User: The target is a DivIVA domain-containing protein from Streptomycetaceae, possibly just one domain of it, and the binder is a nanobody.

Target: MVTSSEFRGFDVVRRGYERTQVDRYLRALSQTDAAVPAPAFDVAWRGYDRAQVDARVAELLGNRSTSG

Starting nanobody: QVQLVESGGGLVQAGGSLRLSCTASGYTFSPVYMAWYRQAPGKERELVAAIYKGGNTAYADSVKGRFTISRDNTKNTVSLQMDSLKPEDTAVYYCNAIYYDSRTKRLQFFWGQGTQVTVSS

Modelled complex:
């Protein structure tokens, strides 16, 4: 199981999720008591690979269950 | 294809209670996130309550202590118990679910059509 400290980021692609939006969202998810809405990322030129981001978000949402 | 159907909205006096339900139909998916949002006229939609796959919950400050989110995975249902209702809770309430489809490696977002809750003074 990959821990959060081992994750090294996403590929940057021609049409991907806006990187600042993704970074901000992932920081919010890492906070243990934060209420975080569903993600809503814009597609931007030279953004993060959308499939990679979606998989990471799903992992983080699913793993919140192990702490509760 | 997942479809979300809300029920339980209506007109209630301030101080009263309502229970909203949202049932997912179609495929049997295990959502990683289910939530209730609301939108009052002239306001932006806001998160009211969320429940994560493992049972952790989160609430908007304005509803803490009055609203309770719960889910029943055997019936693919999320519910919102709303107690001590105030006129400020008047809004259209929307159910939201997020699924991860490992075949496509994409999140799938589903929203219900909304159910009106009206709290009269």
């Amino acid at each position: 199981m990959v821990t959060s400290s081992e994750f090294r980021g996403f590929d940057v692609v021609r049409r991907g999720y806006e990187r600042t939006q993704v970074d901000r969202y992932l920081r919010a998810l890492s906070q243990t008591d934060a209420a975080v809405p569903a993600p809503a990322f814009d597609v931007a030129w030279r953004g993060y690979d959308r499939a990679q981001v979606d998989a990471r978000v799903a992992e983080l949402l699913g793993n919140r269950s192990t702490s509760g | 294809q997942v479809q979300l159907v809300e029920s339980g909205g209506g007109l209630v006096q301030a101080g009263g209670s309502l229970r909203l339900s949202c049932t997912a139909s179609g495929y049997t998916f295990s959502p990683v996130y289910m939530a209730w949002y609301r939108q009052a006229p002239g306001k932006e939609r806001e998160l009211v309550a969320a429940i994560y796959k493992g049972g952790n919950t989160a609430y908007a400050d304005s509803v803490k202590g009055r609203f309770t989110i719960s889910r029943d995975n055997t019936k693919n249902t999320v519910s919102l118990q709303m107690d001590s209702l105030k006129p400020e809770d008047t809004a259209v309430y929307y159910c939201n679910a997020i699924y991860y489809d490992s075949r496509t490696k994409r999140l799938q977002f589903f929203w219900g059509q909304g159910t009106q809750v009206t709290v009269s003074s």

Where does it sit on the target?

Advisor: It spans a target loop around A35 to P39, a helix running through D54, A58 and L61, and R64 just beyond. Numbering is sequential along each chain, with no antibody scheme. All structures and binding changes here are computed, not measured.

User: Call the best design so far the parent. Tell me what Y59L with R106K does to affinity.

Advisor: It leaves predicted affinity about unchanged, so the parent stays. In CDR2, Y59 only grazes the target's A35, and leucine makes no lasting contact. In CDR3, R106 forms a salt bridge with the target's D54 but lies near the like-charged R50. Lysine gives up both, so the effects may cancel.

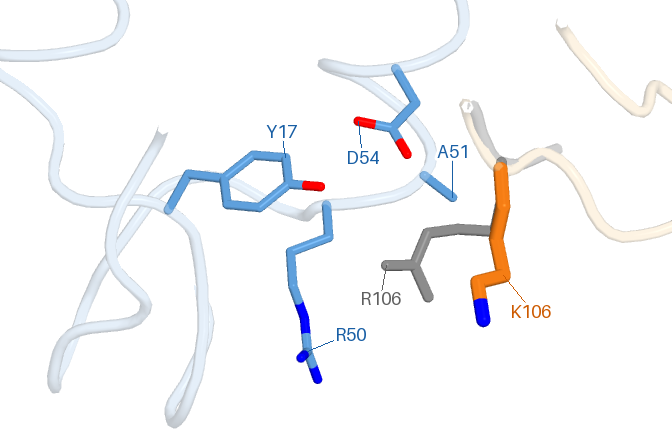
R106K near the target's R50 and D54, with the old side chain gray, the new one orange and target residues blue. Throughout, dashed lines are the polar contacts of just the one model drawn; a bond that most other predictions lack is treated as absent in the text.

User: Is the mutant with G54N and K105R an improvement over the parent?

Advisor: Yes, a predicted improvement, and it becomes the parent. In CDR2, G54 has no steady contact, whereas asparagine hydrogen-bonds to the target's backbone at N63 and R64, rests on N63 and pairs backbone to backbone with G62. In CDR3, K105 brushes the target's A51 and D54, while arginine settles against A51. The new hydrogen bonds are a plausible cause, but neither substitution is tested alone.

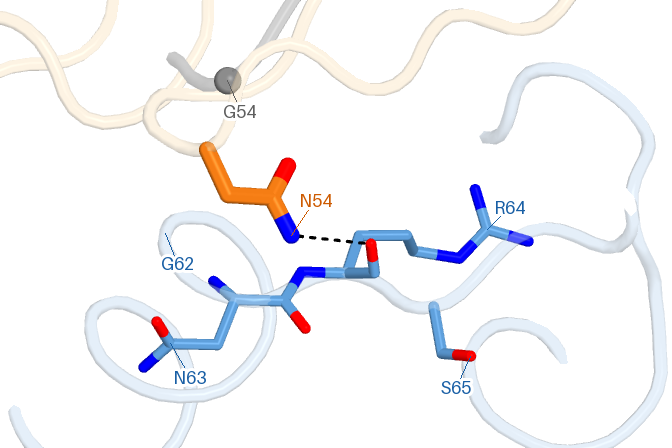
G54N beside the target's G62, N63 and R64.

User: I'm curious whether Y52N leaves the target bound more firmly.

Advisor: No, far less firmly in the prediction. Y52, in CDR2, lies against the target's L61 and R64 and hydrogen-bonds to R64. Asparagine hardly reaches L61, and the binder's N54 and N56 each lose a bond to the target's backbone. The ring probably braces this part of CDR2.

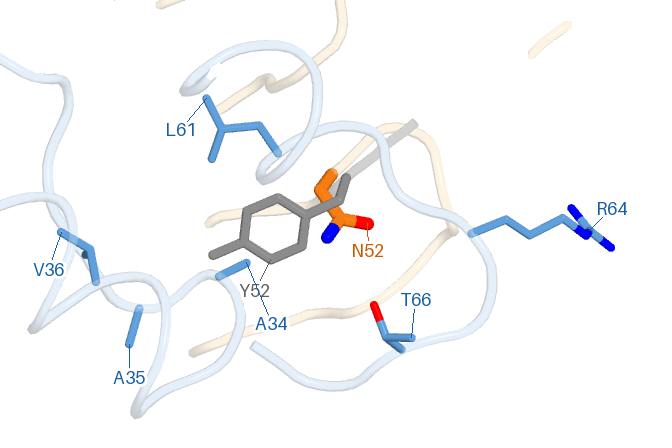
Y52N with the target's L61 and R64.

User: Does F109Y make this a weaker binder?

Advisor: No, predicted binding is essentially unchanged, and the parent stays. Either ring at this CDR3 position covers the target's A38 and P39. Aromatic faces pack well against proline, and the added hydroxyl seems to contribute nothing.

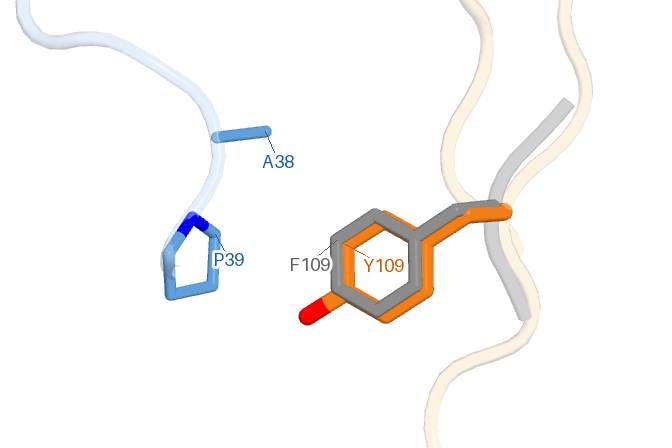
F109Y against the target's A38 and P39.

User: I'm tempted to drop Y52D from the panel. Would that mean missing a better binder?

Advisor: No, drop it; predicted binding declines sharply. Aspartate might seem a partner for the target's R64, but it leaves both R64 and L61 and touches A35 instead. The nanobody shifts, picking up some contacts while its Y33 and Y37 lose their hydrogen bonds to the target loop. Charge apparently cannot stand in for the ring.

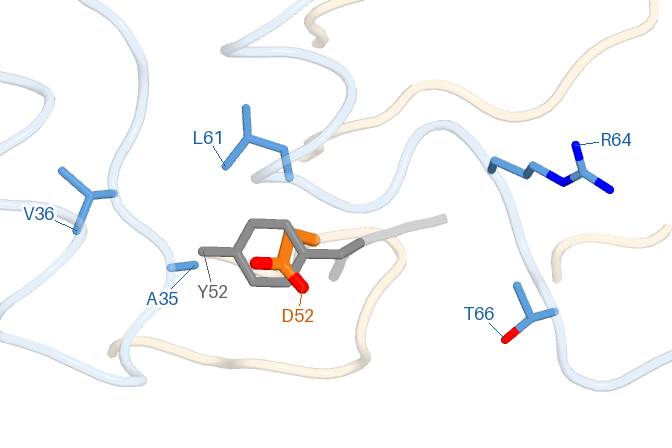
Y52D among the target's A35, L61 and R64.

User: How does Y33D with K53R stack up against the parent?

Advisor: Far behind it, as modelled. Y33, in CDR1, hydrogen-bonds to the backbone of the target's V36 and leans on L61, while K53, in CDR2, rests on the target's G62. The mutant docks differently, its aspartate forming a salt bridge with the target's R24 and its arginine finding no steady partner. Either substitution could be responsible.

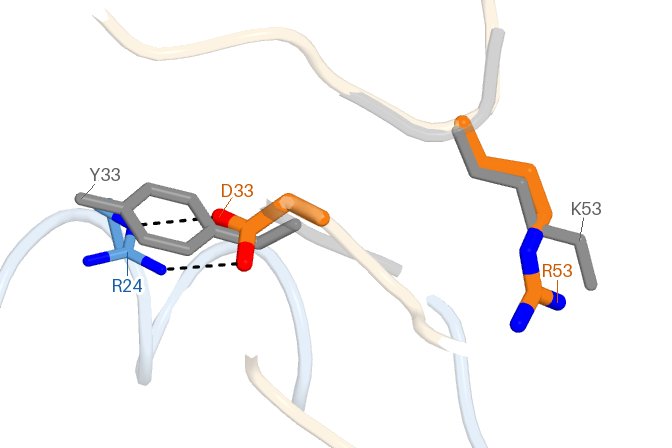
Y33D and K53R with the target's R24, the old binder laid onto the new pose.

User: Tell me what the binder substitution A58N does to affinity.

Advisor: It raises predicted affinity and is carried forward. This CDR2 alanine touches only the target's A35. Asparagine extends to the target's A34 and T66 too, and hydrogen-bonds to R64 and the backbone of T32. It seems to fill space between the target's two loop stretches that alanine leaves open.

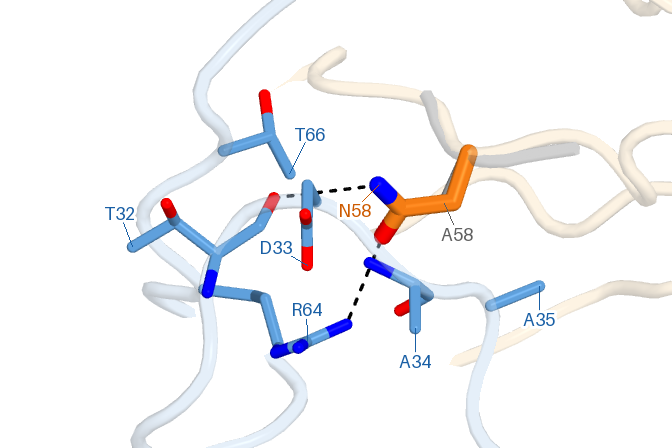
The binder's A58N among the target's T32, A34, A35, R64 and T66.

User: Is Y52F an improvement over this parent?

Advisor: No, it's a predicted step backward. Phenylalanine still lies on the target's L61 and R64, but loses the R64 hydrogen bond and the contact with T66. The binder's N58 also lets go of the target's T32 and A34. The loss is milder than with asparagine or aspartate, suggesting that ring and hydroxyl both contribute.

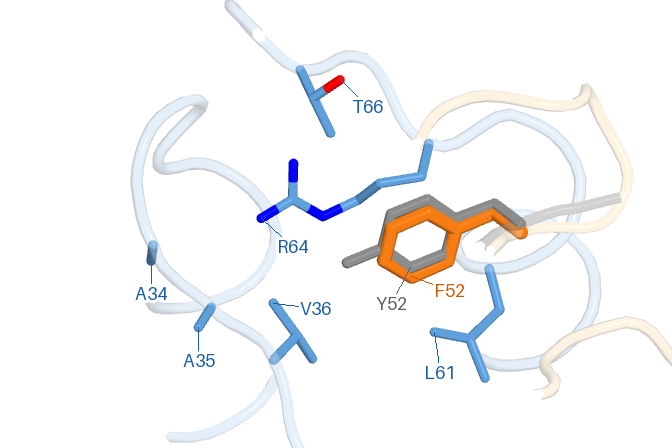
Y52F beside the target's L61, R64 and T66.

User: Does N58T leave the target bound more firmly?

Advisor: No, about as firmly in the model, so asparagine stays. Threonine gives up the hydrogen bonds to the target's T32 and R64 and lies along its D33, A34 and A35. Those bonds therefore look dispensable, and broader contact with the loop may be what both residues offer over alanine.

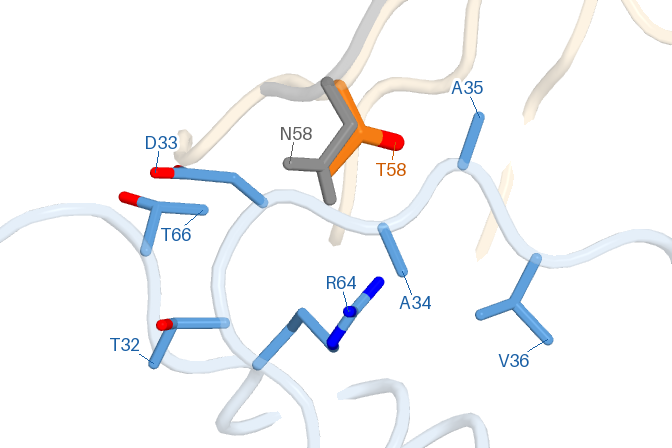
N58T along the target's T32 to V36, with R64 nearby.

User: Does Y52I make it a weaker binder?

Advisor: Yes, much weaker by prediction. Isoleucine touches the target's L61 and A35 but loses R64 and T66. CDR2 makes new bonds to the target loop, while the binder's Y33 loses its hold on the target's V36 and L61. A branched hydrophobic side chain seems a poor replacement for a long, flat ring.

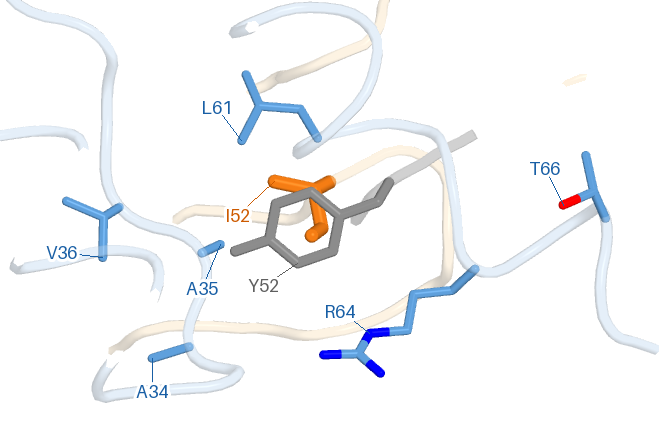
Y52I with the target's A35, L61, R64 and T66.

User: Would dropping F109D mean missing a better binder?

Advisor: No, predicted binding falls steeply. The mutant cannot be placed on the target with confidence, so its contacts are unknown. The parent's ring covers the target's A38 and P39, a nonpolar patch that probably offers little to a short, charged side chain.

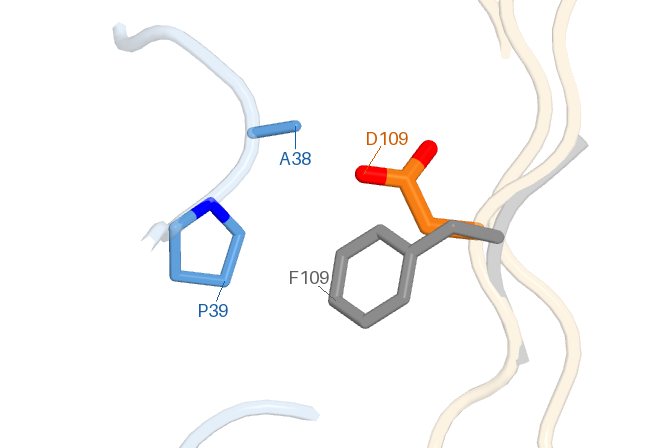
F109D by the target's A38 and P39, with the mutant laid onto the parent's pose.

User: How does Y33L with Y100F compare with the parent?

Advisor: It is predicted to fall far behind. Leucine keeps contact with the target's L61 but loses P37 and the hydrogen bond to V36, and the framework's Y37 and L47 also come away from that proline. In CDR3, phenylalanine covers the target's D54, A55 and A58 just as Y100 does. That points toward position 33, though this pair alone cannot settle it.

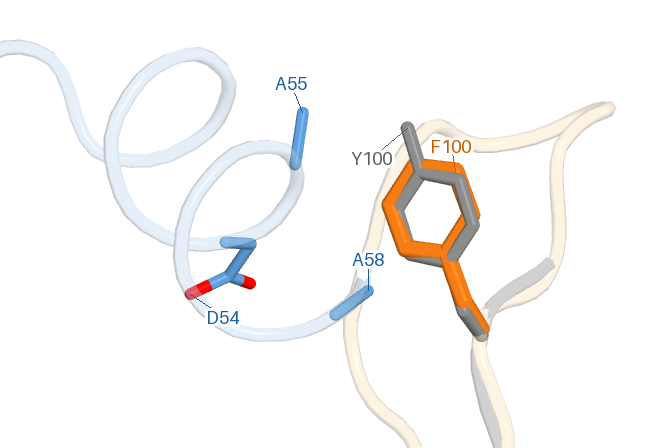
Y100F over the target's D54, A55 and A58.

User: Tell me what V32S with N96Y does to affinity.

Advisor: It greatly lowers predicted affinity, and no reliable pose emerges. In the parent, V32 of CDR1 sits on the target's A58 and L61, and N96 of CDR3 skims the target's A38. Serine may weaken a hydrophobic contact, or tyrosine may crowd the loop; the two effects cannot be separated.

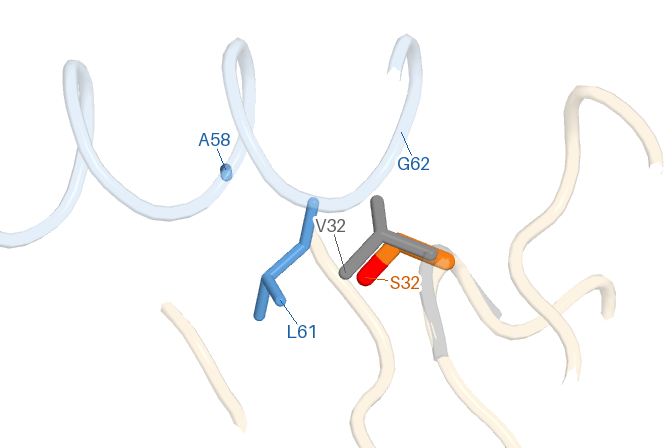
V32S near the target's A58, L61 and G62, with the mutant laid onto the parent's pose.

User: Is F109L an improvement?

Advisor: No, it's a large predicted step backward, with no dependable pose. Leucine is hydrophobic, yet only phenylalanine and tyrosine hold up here among the residues tried. The target's A38 and P39 appear to need a broad aromatic face.

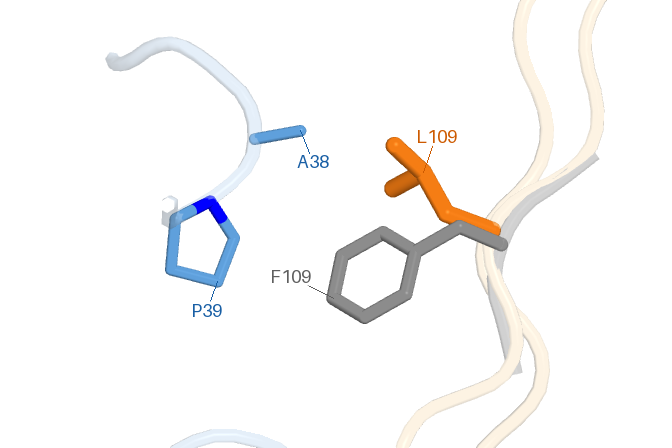
F109L by the target's A38 and P39, with the mutant laid onto the parent's pose.

User: I'm curious whether K53D with R106N holds the target more firmly.

Advisor: No, far less firmly as computed, and the placement is uncertain. In this parent, K53 rests on the target's G62 and R106 only brushes its D54. Aspartate near the helix's negatively polarized end could be unfavorable, as could losing positive charge near D54, but neither idea is tested separately.

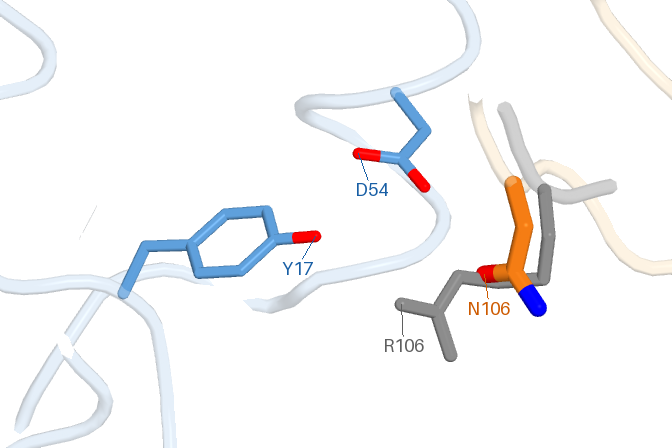
R106N near the target's Y17 and D54, with the mutant laid onto the parent's pose.

User: Does Y33Q make it a weaker binder?

Advisor: No, a stronger one by prediction, and it becomes the parent. Glutamine gives up tyrosine's hydrogen bond to the target's V36 and its packing on P37, and only grazes L61. Elsewhere some contacts fade, but the binder's V32 gains the target's G62 and its I98 gains L61. Removing the ring may let the helix settle closer, though the contacts don't clearly explain the gain.

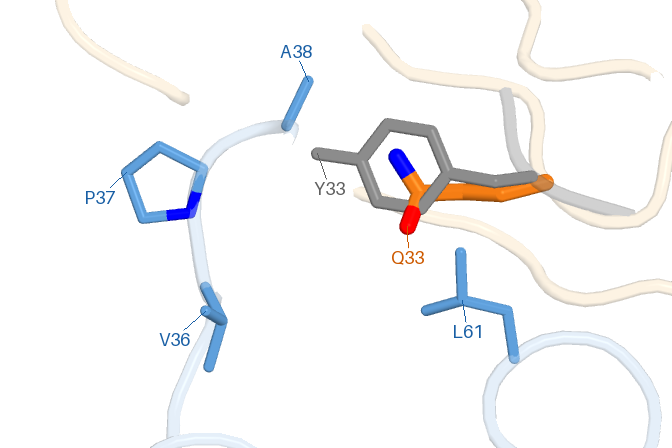
Y33Q among the target's V36, P37, A38 and L61.

User: I'm tempted to drop Q33L. Would I miss a better binder?

Advisor: No, predicted binding declines sharply. Leucine makes fuller contact with the target's L61 than glutamine does, but the binder's V32 loses the target's G62 and its L47 loses P37. Leucine is thus damaging even without Y100F. Its branched shape may disturb the neighbors, or the position may favor a neutral polar tip, which tyrosine and glutamine share.

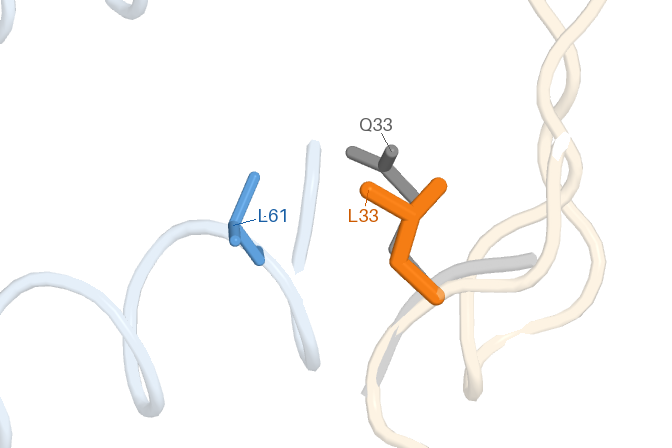
Q33L beside the target's L61.

User: How does Y100S stack up against the parent?

Advisor: Far behind it in the prediction, without a trustworthy pose. Y100 lies across the target's D54, A55 and A58. Those small alanines leave a flat stretch of helix that a ring can cover and serine is probably too short to reach.

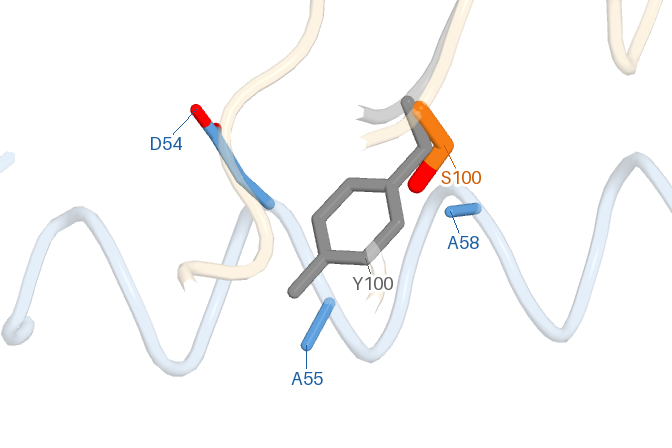
Y100S by the target's D54, A55 and A58, with the mutant laid onto the parent's pose.

User: Which design comes out best overall?

Advisor: The one carrying Y33Q, G54N, A58N and K105R. It is predicted to bind far better than the starting nanobody, with a confidently modelled interface.

Final nanobody: QVQLVESGGGLVQAGGSLRLSCTASGYTFSPVQMAWYRQAPGKERELVAAIYKNGNTNYADSVKGRFTISRDNTKNTVSLQMDSLKPEDTAVYYCNAIYYDSRTRRLQFFWGQGTQVTVSS

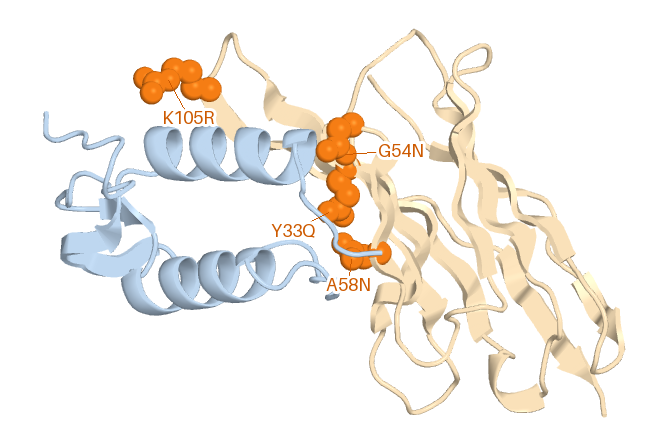
The final complex, with the target pale blue, the binder pale orange and side chains that differ from the start as orange spheres.

User: What does this target want from a binder?

Advisor: The predictions favor aromatic rings at three binder positions: tyrosine at 52 against the target's L61 and R64, phenylalanine or tyrosine at 109 over A38 and P39, and a ring at 100 across the helix at A55 and A58. Around these, the binder's V32, L47, I98 and L107 supply nonpolar packing, and its Y37 hydrogen-bonds to the target loop.

They also favor neutral polar side chains: glutamine at binder position 33, asparagine or threonine at 58 along the target loop, and asparagine at 54 against the backbone at the helix end, although that last gain is shared with K105R.

They disfavor replacing those rings with small, charged or aliphatic residues, removing the hydroxyl of the binder's Y52, and putting leucine at 33. Every mutant that introduces aspartate is also predicted to bind far worse, though some carry a second substitution. An added contact is no guarantee of better predicted binding, so judge each side chain by what happens to its neighbors too.